# Mutating a nanobody against a Knr4/Smi1-like protein

The target is a Knr4/Smi1-like domain-containing protein from Bacilli.

Target sequence: MWKENLNRVKKIEESYGDKINRGATNDEIAKFTKKIKKDLNIEFPKGYIEILKEINGLDFNGFVLYGVDEELMENRENIEQRVYGAIEYNEIWYDVEENKAYIFLGESNVSWYVYEKKTKLYWELDNPSGSEMYSFKKFSELFDKMLNDSLL

Starting nanobody, numbered sequentially along the chain: QVQLVESGGGLVQAGGSLRLSCAASGFTISEYITYWYRQAPGKEREWVAAIYPYSTATRYADSVKGRFTISRDNAKNTVYLQMNSLKPEDTAVYYCNVRPFRISANREEYWGQGTQVTVSA

Modelled complex:
Amino acid sequence: MWKENLNRVKKIEESYGDKINRGATNDEIAKFTKKIKKDLNIEFPKGYIEILKEINGLDFNGFVLYGVDEELMENRENIEQRVYGAIEYNEIWYDVEENKAYIFLGESNVSWYVYEKKTKLYWELDNPSGSEMYSFKKFSELFDKMLNDSLL
Amino acid sequence: QVQLVESGGGLVQAGGSLRLSCAASGFTISEYITYWYRQAPGKEREWVAAIYPYSTATRYADSVKGRFTISRDNAKNTVYLQMNSLKPEDTAVYYCNVRPFRISANREEYWGQGTQVTVSA
């Protein structure tokens, strides 16, 4: 269950004097969804959005969950961790046309965490070969795997 | 011909600073994600920092956050690692690695030969 692994991550961060981010608000999500549709003509998958309502981005042991870009957040002074903005990073990814087959949701130095537009599957891809390592029907399953790997 | 050449390593006392360089030839380094790794004797190679293509976006290992800064000079086709407040545990061979920032079946990456950093107590 991803919530159990997230709680373990939270306790580790607290032991270093850090805190994980709050969830994004519905208003922040609305701005986020509108902006990426305007800028990149994509729509974030629902499962990813639901996770962002619980935690707006994560940066733990080199494992990164992209979140609602900081420029779109309310009360930015209350952000516990830097948020790697999903719009900003997908703009970088989309400088390469072949990357547009996916929506990028996170990364590490060994993996890319993506949603495949055609199949509506979530993937963990190998960094840098792009080989399809693991697939998931639900974002929560991909996120749980990412969290479990970050704790090893 | 494609090459990555690291330089700038050396011996420094704890608390000191060094600046490593990773000079690329034969390709445009800003089109790739560039990583710094390090490997201490008897240990596995450890990721240190990353700089993303076409931007100034960066990431750091927790062990070096606030002390190390990765940067890129596009005109010189070179990536740097500024290392401040050095500790003996930073002693390692530092490697520059570039990888494509694209989804493909190709396993295209380049490594430099490494540069030794030694931090004395």

All structures and binding outcomes here are computed predictions, with no measurements behind them.

Step 1. The binder's Arg59 goes to His and Phe101 to Lys. Arg59, in CDR2, forms a salt bridge with target Glu107, hydrogen bonds to the backbone of Gly62 and rests on Tyr84. Phe101, in CDR3, lies against target Ile92 and Trp93, and its backbone hydrogen bonds to Asn99. The pair yields a binder predicted to grip far less firmly than the incumbent, the best design so far, which for now is the starting sequence. No reliable pose emerges. Losing a salt bridge and putting charge on a hydrophobic patch could each be responsible.

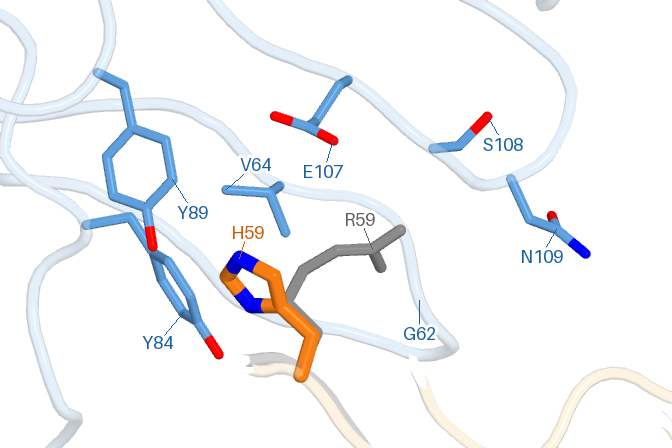
Arg59 to His, overlaid on the earlier pose near target Gly62, Tyr84 and Glu107, with the old side chain gray, the new one orange and target residues blue. Here and below, any dashes link polar atoms that lie close in one sampled model; the text follows the consensus of the predictions, so the two can differ.

Step 2. The binder's Tyr54 goes to Gln and Ile103 to Leu. Tyr54, in CDR2, rests on target Asp95. Ile103, in CDR3, nestles among target Asn99, Tyr102, Phe104, Trp112 and Leu125, with a backbone hydrogen bond to Asn99. Upon these mutations, the complex is predicted to form far less readily. Its geometry is uncertain. Leucine is about as hydrophobic as isoleucine but branches farther from the backbone, which may suit this pocket poorly, though Gln54 could also be the cause.

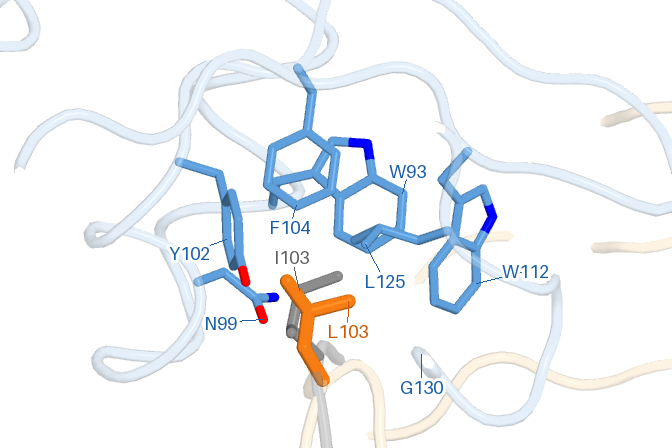
Ile103 to Leu among target Asn99, Tyr102, Phe104, Trp112 and Leu125.

Step 3. The binder's Tyr35 goes to Lys and Ile103 to Arg. Tyr35, in CDR1, hydrogen bonds to target Asn127, while Ile103 occupies the largely aromatic pocket. Think of the pair as a large downgrade to predicted binding. The binder has no dependable placement. A long, charged arginine is probably hard to fit in that pocket, and lysine may not reproduce the tyrosine's hydrogen bond.

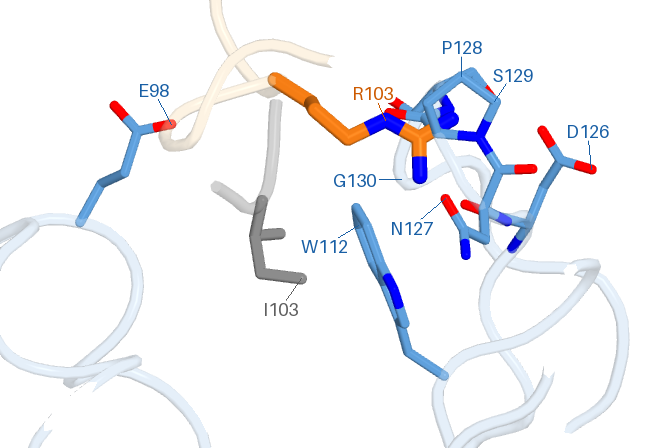
Ile103 to Arg, overlaid on the earlier pose near target Glu98, Trp112 and Asp126 through Gly130.

Step 4. The binder's Tyr35 goes to Asn and Phe101 to Trp. The old residues contact target Asn127 and the helical Ile92 and Trp93, respectively. Together the mutations sharply weaken predicted binding. The modelled arrangement is unreliable. Asparagine may be too short to reach Asn127 and tryptophan too bulky for the helix surface, but the two effects cannot be separated.

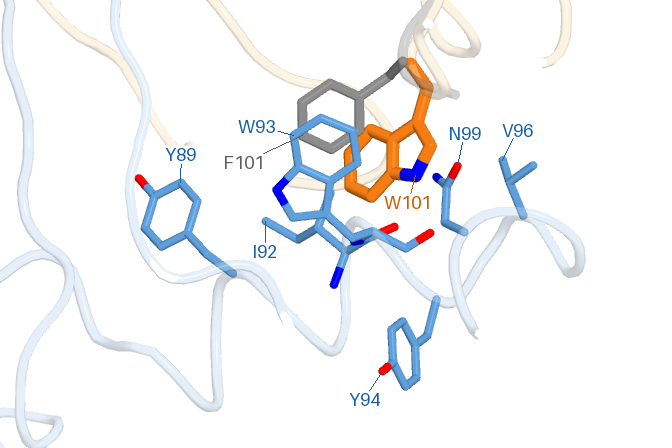
Phe101 to Trp, overlaid on the earlier pose near target Tyr89, Ile92, Trp93 and Val96.

Step 5. In the binder's CDR3, Pro100 goes to Ile and Asn106 to Gln. Pro100 only grazes target Trp112, and Asn106 just brushes Ser129. For binding to the target, the pair is predicted to be highly detrimental. No convincing complex results, and such faint contacts do not explain the loss. One possibility is that proline's rigid backbone holds CDR3 in shape for its neighbors.

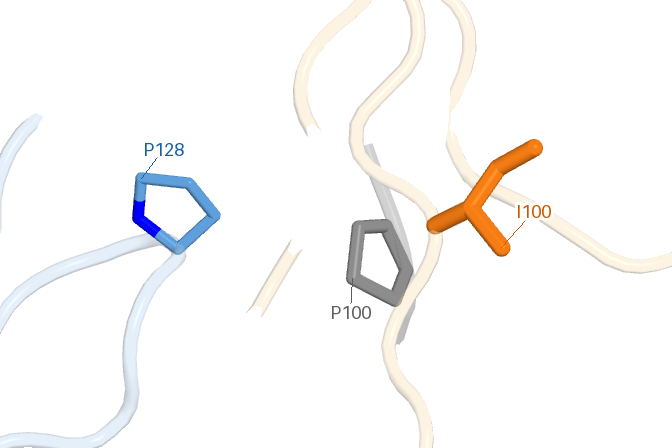
Pro100 to Ile, overlaid on the earlier pose near target Pro128.

Step 6. The binder's Ala105, a CDR3 residue in slight contact with target Ser129, goes to Tyr. With this one mutation, predicted affinity falls steeply. The binder's position becomes uncertain. A likely reading is that there is too little room for a large ring here, so a residue with few contacts can still matter by being small.

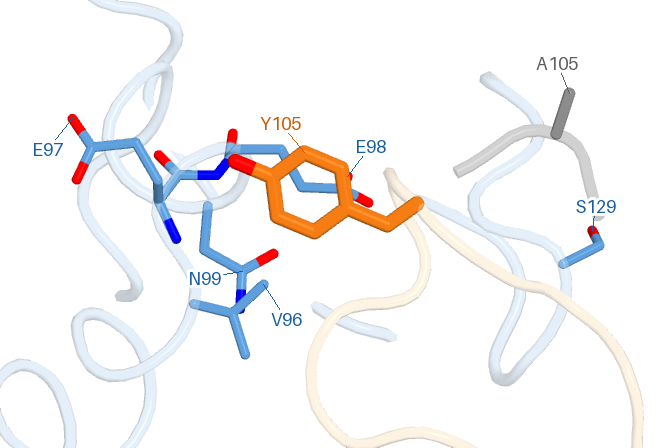
Ala105 to Tyr, overlaid on the earlier pose near target Val96, Glu98 and Ser129.

Step 7. The binder's Tyr54 goes to Arg and Phe101 to Lys, replacing the rings that sit against target Asp95 and against Ile92 and Trp93. This yields a binder expected to hold the target far less firmly than the incumbent. There is no trustworthy pose to show whether Arg54 pairs with Asp95. Lys101 is common to this step and step 1, which makes charge on the hydrophobic patch a suspect, although it is never tested alone.

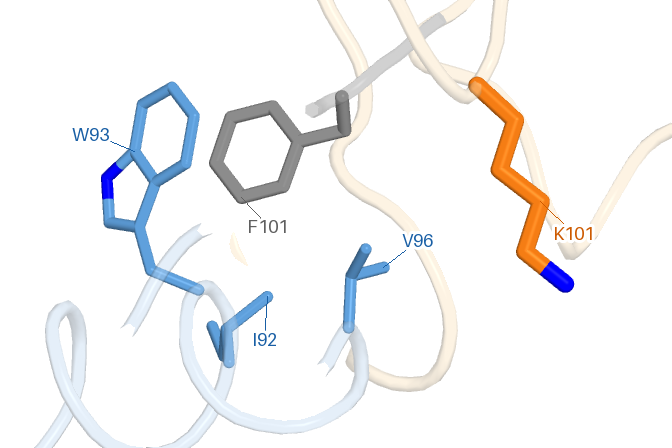
Phe101 to Lys, overlaid on the earlier pose near target Ile92, Trp93 and Val96.

Step 8. The binder's Arg59 goes to His on its own, changing the side chain that touches target Gly62, Tyr84 and Glu107. Upon this mutation, the modelled complex forms far less readily. It has no well-defined pose. Histidine is shorter and mostly uncharged at neutral pH, so it probably cannot maintain the salt bridge to Glu107. This mutation alone could account for step 1, which weakens that step as evidence against Lys101.

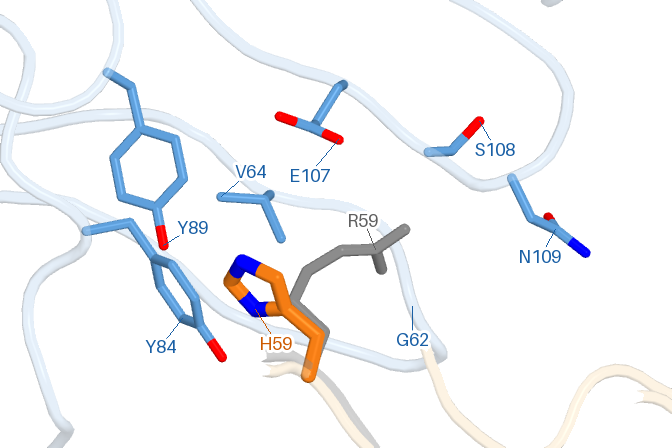
Arg59 to His as a single mutation, overlaid on the earlier pose near target Gly62, Val64, Tyr84 and Glu107.

Step 9. The binder's Phe101, whose ring covers target Ile92 and Trp93, goes to Ile. Think of it as a downgrade to predicted binding, though milder than the preceding ones. The pose is again unreliable. Since isoleucine is also nonpolar, the patch seems to need more than hydrophobicity, perhaps the reach and flat face of a phenyl ring.

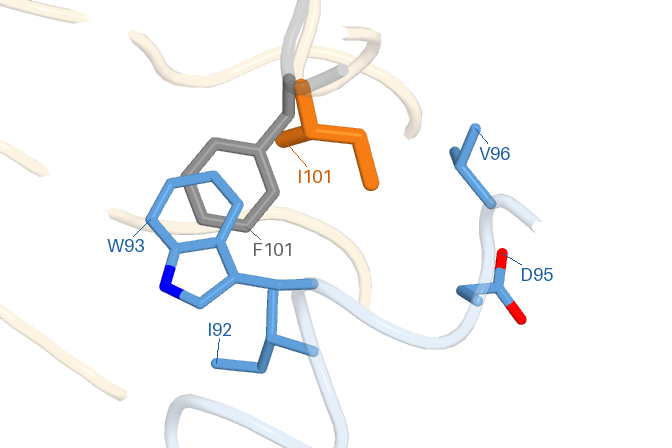
Phe101 to Ile beside target Ile92, Trp93, Asp95 and Val96.

Step 10. The binder's Ser55, in CDR2, goes to Asp and Ala105 to Val. They make only glancing contact with target Ile92 and Ser129, respectively. The pair greatly weakens predicted binding. The model settles on no clear placement. Aspartate brings negative charge toward a helix that already carries Glu88 and Asp95, while valine may crowd position 105, as tyrosine seemed to.

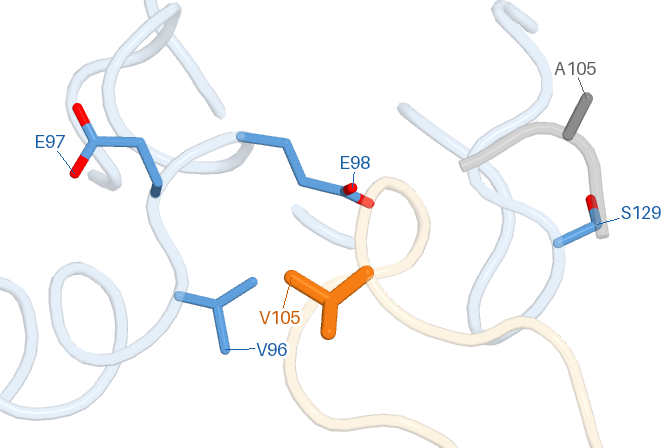
Ala105 to Val, overlaid on the earlier pose near target Val96, Glu98 and Ser129.

Step 11. The binder's Tyr52 goes to Arg. This CDR2 tyrosine lies against target Tyr89 and Glu107 and hydrogen bonds to the glutamate. For predicted binding, the mutation is strongly detrimental. No credible pose is found. Arginine could in principle pair with Glu107, but binder Arg59 already does, and a flexible charged chain is probably a poor substitute for a ring against Tyr89.

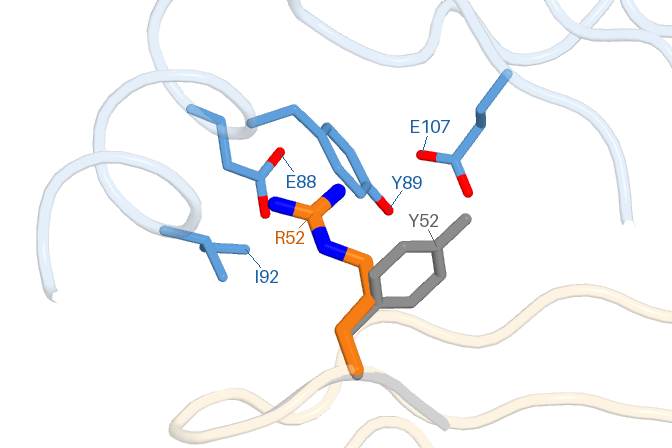
Tyr52 to Arg, overlaid on the earlier pose near target Glu88, Tyr89, Ile92 and Glu107.

Step 12. The binder's Arg102 goes to Lys and Ile103 to Val. Arg102, in CDR3, leans on target Val96 and Glu98, and Ile103 sits in the pocket lined by Tyr102, Phe104, Trp112 and Leu125. Through these mutations, predicted affinity rises, and the variant becomes the incumbent. Lys102 stays on Val96 and forms a salt bridge with Glu98. Val103 loses Leu125 and picks up Glu98, keeping the other pocket contacts and the backbone bond to Asn99. Binder Ala105 also gains a backbone-to-backbone hydrogen bond with target Ser129. Valine retains isoleucine's branching near the backbone in a smaller volume, which may let the loop settle better, but neither mutation can be credited alone.

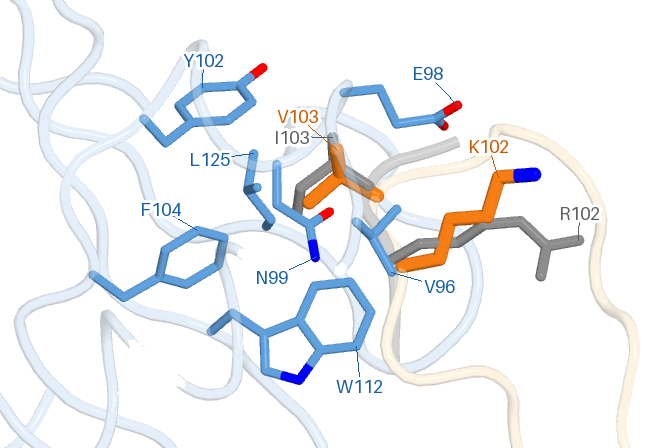
Arg102 to Lys and Ile103 to Val with target Val96, Glu98, Asn99, Tyr102, Phe104, Trp112 and Leu125.

Step 13. The binder's Tyr52, the partner of target Tyr89 and Glu107, goes to Leu. This yields a binder predicted to grip much less firmly than the new incumbent. Its placement is doubtful. Leucine offers nonpolar bulk without a hydrogen bond, whereas arginine offered hydrogen bonding without an aromatic ring. The two losses suggest that this site needs both, as tyrosine provides.

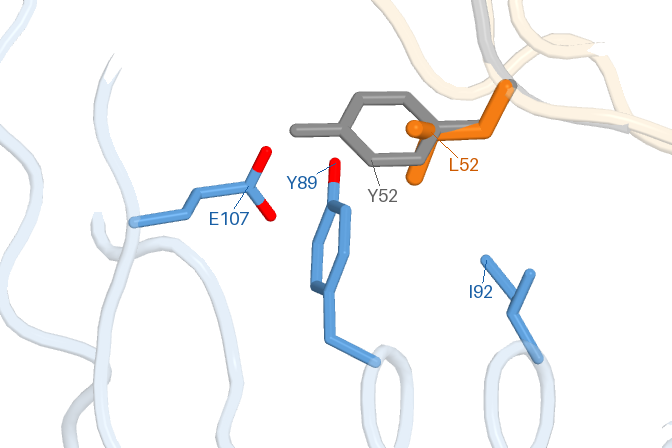
Tyr52 to Leu, overlaid on the earlier pose near target Tyr89, Ile92 and Glu107.

Step 14. In the binder's CDR3, Phe101 goes to Tyr and Glu109 to Asp. Phe101 rests on target Ile92 and Trp93, while Glu109 hardly meets Pro128. Upon these mutations, the complex is expected to form far less readily. The predicted pose cannot be trusted. The added hydroxyl may be costly to bury against the hydrophobic patch, though the shorter Asp109 might instead disturb the loop.

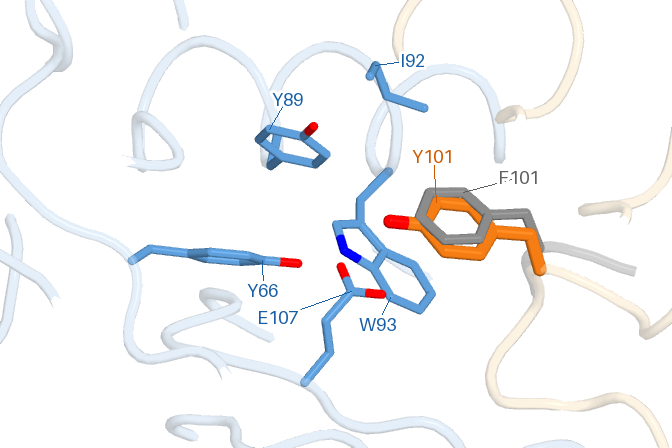
Phe101 to Tyr near target Tyr66, Tyr89, Ile92, Trp93 and Glu107.

Step 15. The binder's Tyr54, which in the incumbent only skims target Asp95, goes to Asn. Think of it as an upgrade to predicted binding, so Asn54 is carried forward with Lys102 and Val103. The asparagine touches Asp95 just as lightly, but neighboring binder Pro53 now rests on target Ile92. Removing a bulky ring that did little may let CDR2 lie closer to the helix. It also hints that losing Tyr54 was not in itself the problem in steps 2 and 7.

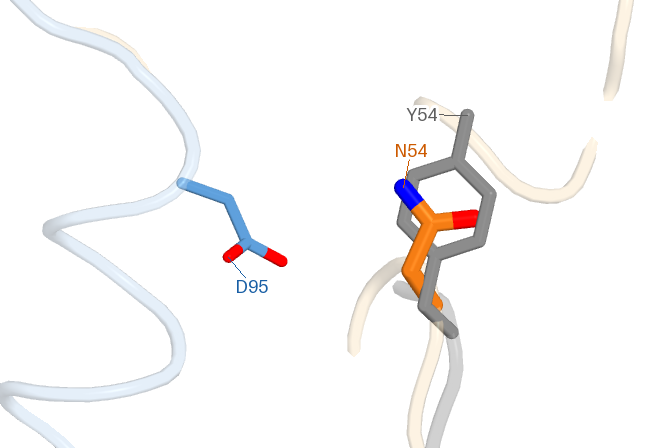
Tyr54 to Asn beside target Asp95.

Step 16. The binder's Asn54 goes to Asp and Pro100 to Arg. Their contacts, with target Asp95 and Trp112 respectively, are marginal. The pair severely weakens predicted binding. No dependable structure of the complex emerges. Asp54 would put a negative charge next to Asp95, and replacing the proline may loosen CDR3, as suspected in step 5. Either could be enough.

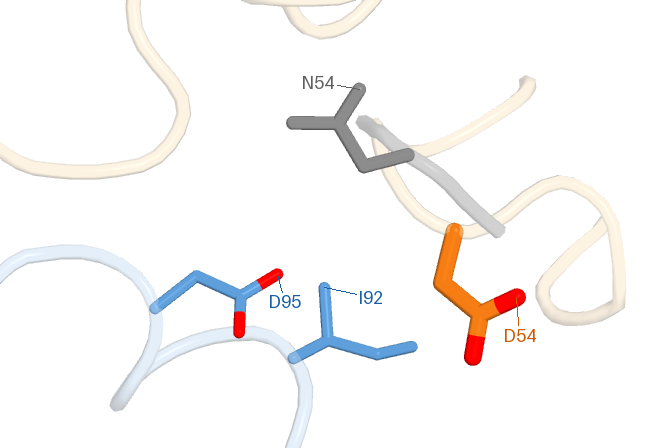
Asn54 to Asp, overlaid on the earlier pose near target Ile92 and Asp95.

Step 17. The binder's Thr58 goes to Asn and Ser104 to Asn. Thr58, in CDR2, hydrogen bonds through its backbone to target Arg82, and Ser104, in CDR3, lightly touches Ser129 and Gly130. For binding to the target, the pair is predicted to be beneficial, and both mutations join the incumbent. Asn58 keeps the backbone bond and adds a side-chain hydrogen bond to Arg82, while Asn104 bonds backbone to backbone with Ser129. Binder Lys102 regains its salt bridge to target Glu98, which had lapsed. Binder Pro53 loses touch with target Ile92, as does Val103 with Trp112. The polar gains appear to outweigh the lost packing, though each asparagine's share is unknown.

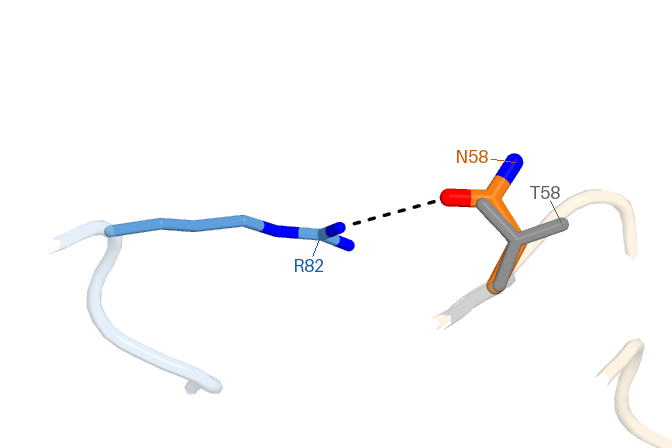
Thr58 to Asn beside target Arg82.

Step 18. The binder's Phe101 goes to Ile, this time in the updated incumbent, where the ring still lies on target Ile92 and Trp93. With this mutation, predicted affinity falls sharply. Ile101 keeps Trp93 and the backbone bond to Asn99, but trades Ile92 for Val96, and binder Arg59 gains packing against target Glu107. Those additions apparently cannot replace a ring spanning Ile92 and Trp93, in agreement with step 9.

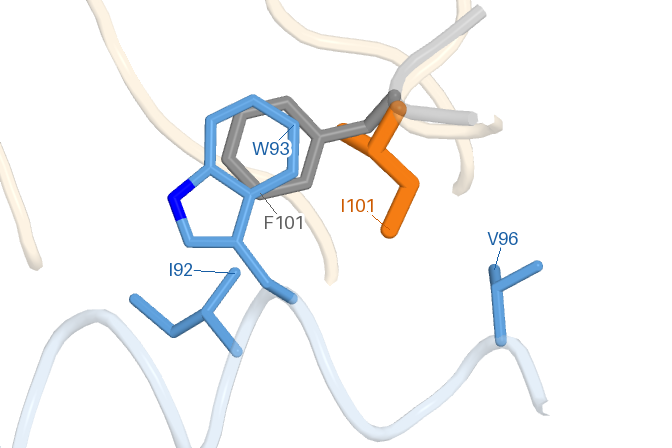
Phe101 to Ile beside target Ile92, Trp93 and Val96.

The best design overall is the incumbent from step 17, which carries Tyr54 to Asn, Thr58 to Asn, Arg102 to Lys, Ile103 to Val and Ser104 to Asn. It is predicted to bind far better than the starting nanobody, and its interface is modelled with confidence.

Final sequence: QVQLVESGGGLVQAGGSLRLSCAASGFTISEYITYWYRQAPGKEREWVAAIYPNSTANRYADSVKGRFTISRDNAKNTVYLQMNSLKPEDTAVYYCNVRPFKVNANREEYWGQGTQVTVSA

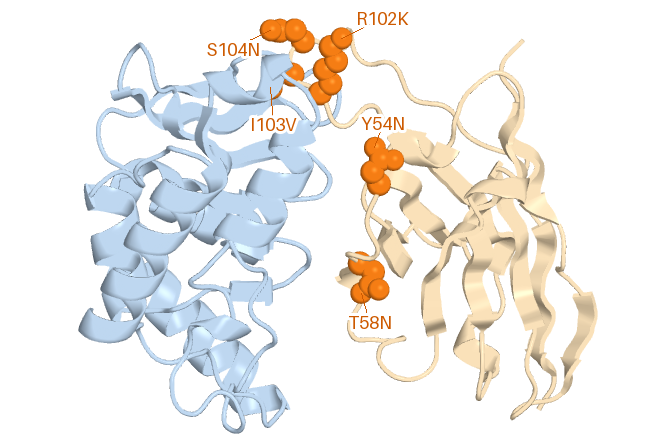
The whole final complex, with the target pale blue, the binder pale orange and the side chains that differ from the start as orange spheres.

So what does this target want? The predictions most clearly favor keeping three binder residues: Phe101, a flat nonpolar ring on target Ile92 and Trp93; Tyr52, a ring on Tyr89 with a hydroxyl for Glu107; and Arg59, a long positive side chain for that same glutamate. Each loses predicted binding when replaced on its own. In the final model they are supported by binder Tyr35 and Arg99, which hydrogen bond to target Asn127, and by salt bridges from binder Lys65 and Arg107 to target Asp59 and Asp126.

Around that core, the predictions favor a small neutral asparagine at binder position 54 and, as pairs, Lys102 with Val103 and Asn58 with Asn104. These supply a positive charge for target Glu98, a compact branched side chain against Tyr102, and hydrogen bonds to Arg82 and the Ser129 backbone. They disfavor bulk at binder position 105. Less certainly, because the mutations came in pairs, they argue against replacing binder Pro100 or Tyr35, putting leucine or arginine at 103, or placing an acid at 54 or 55 beside the target's acidic helix.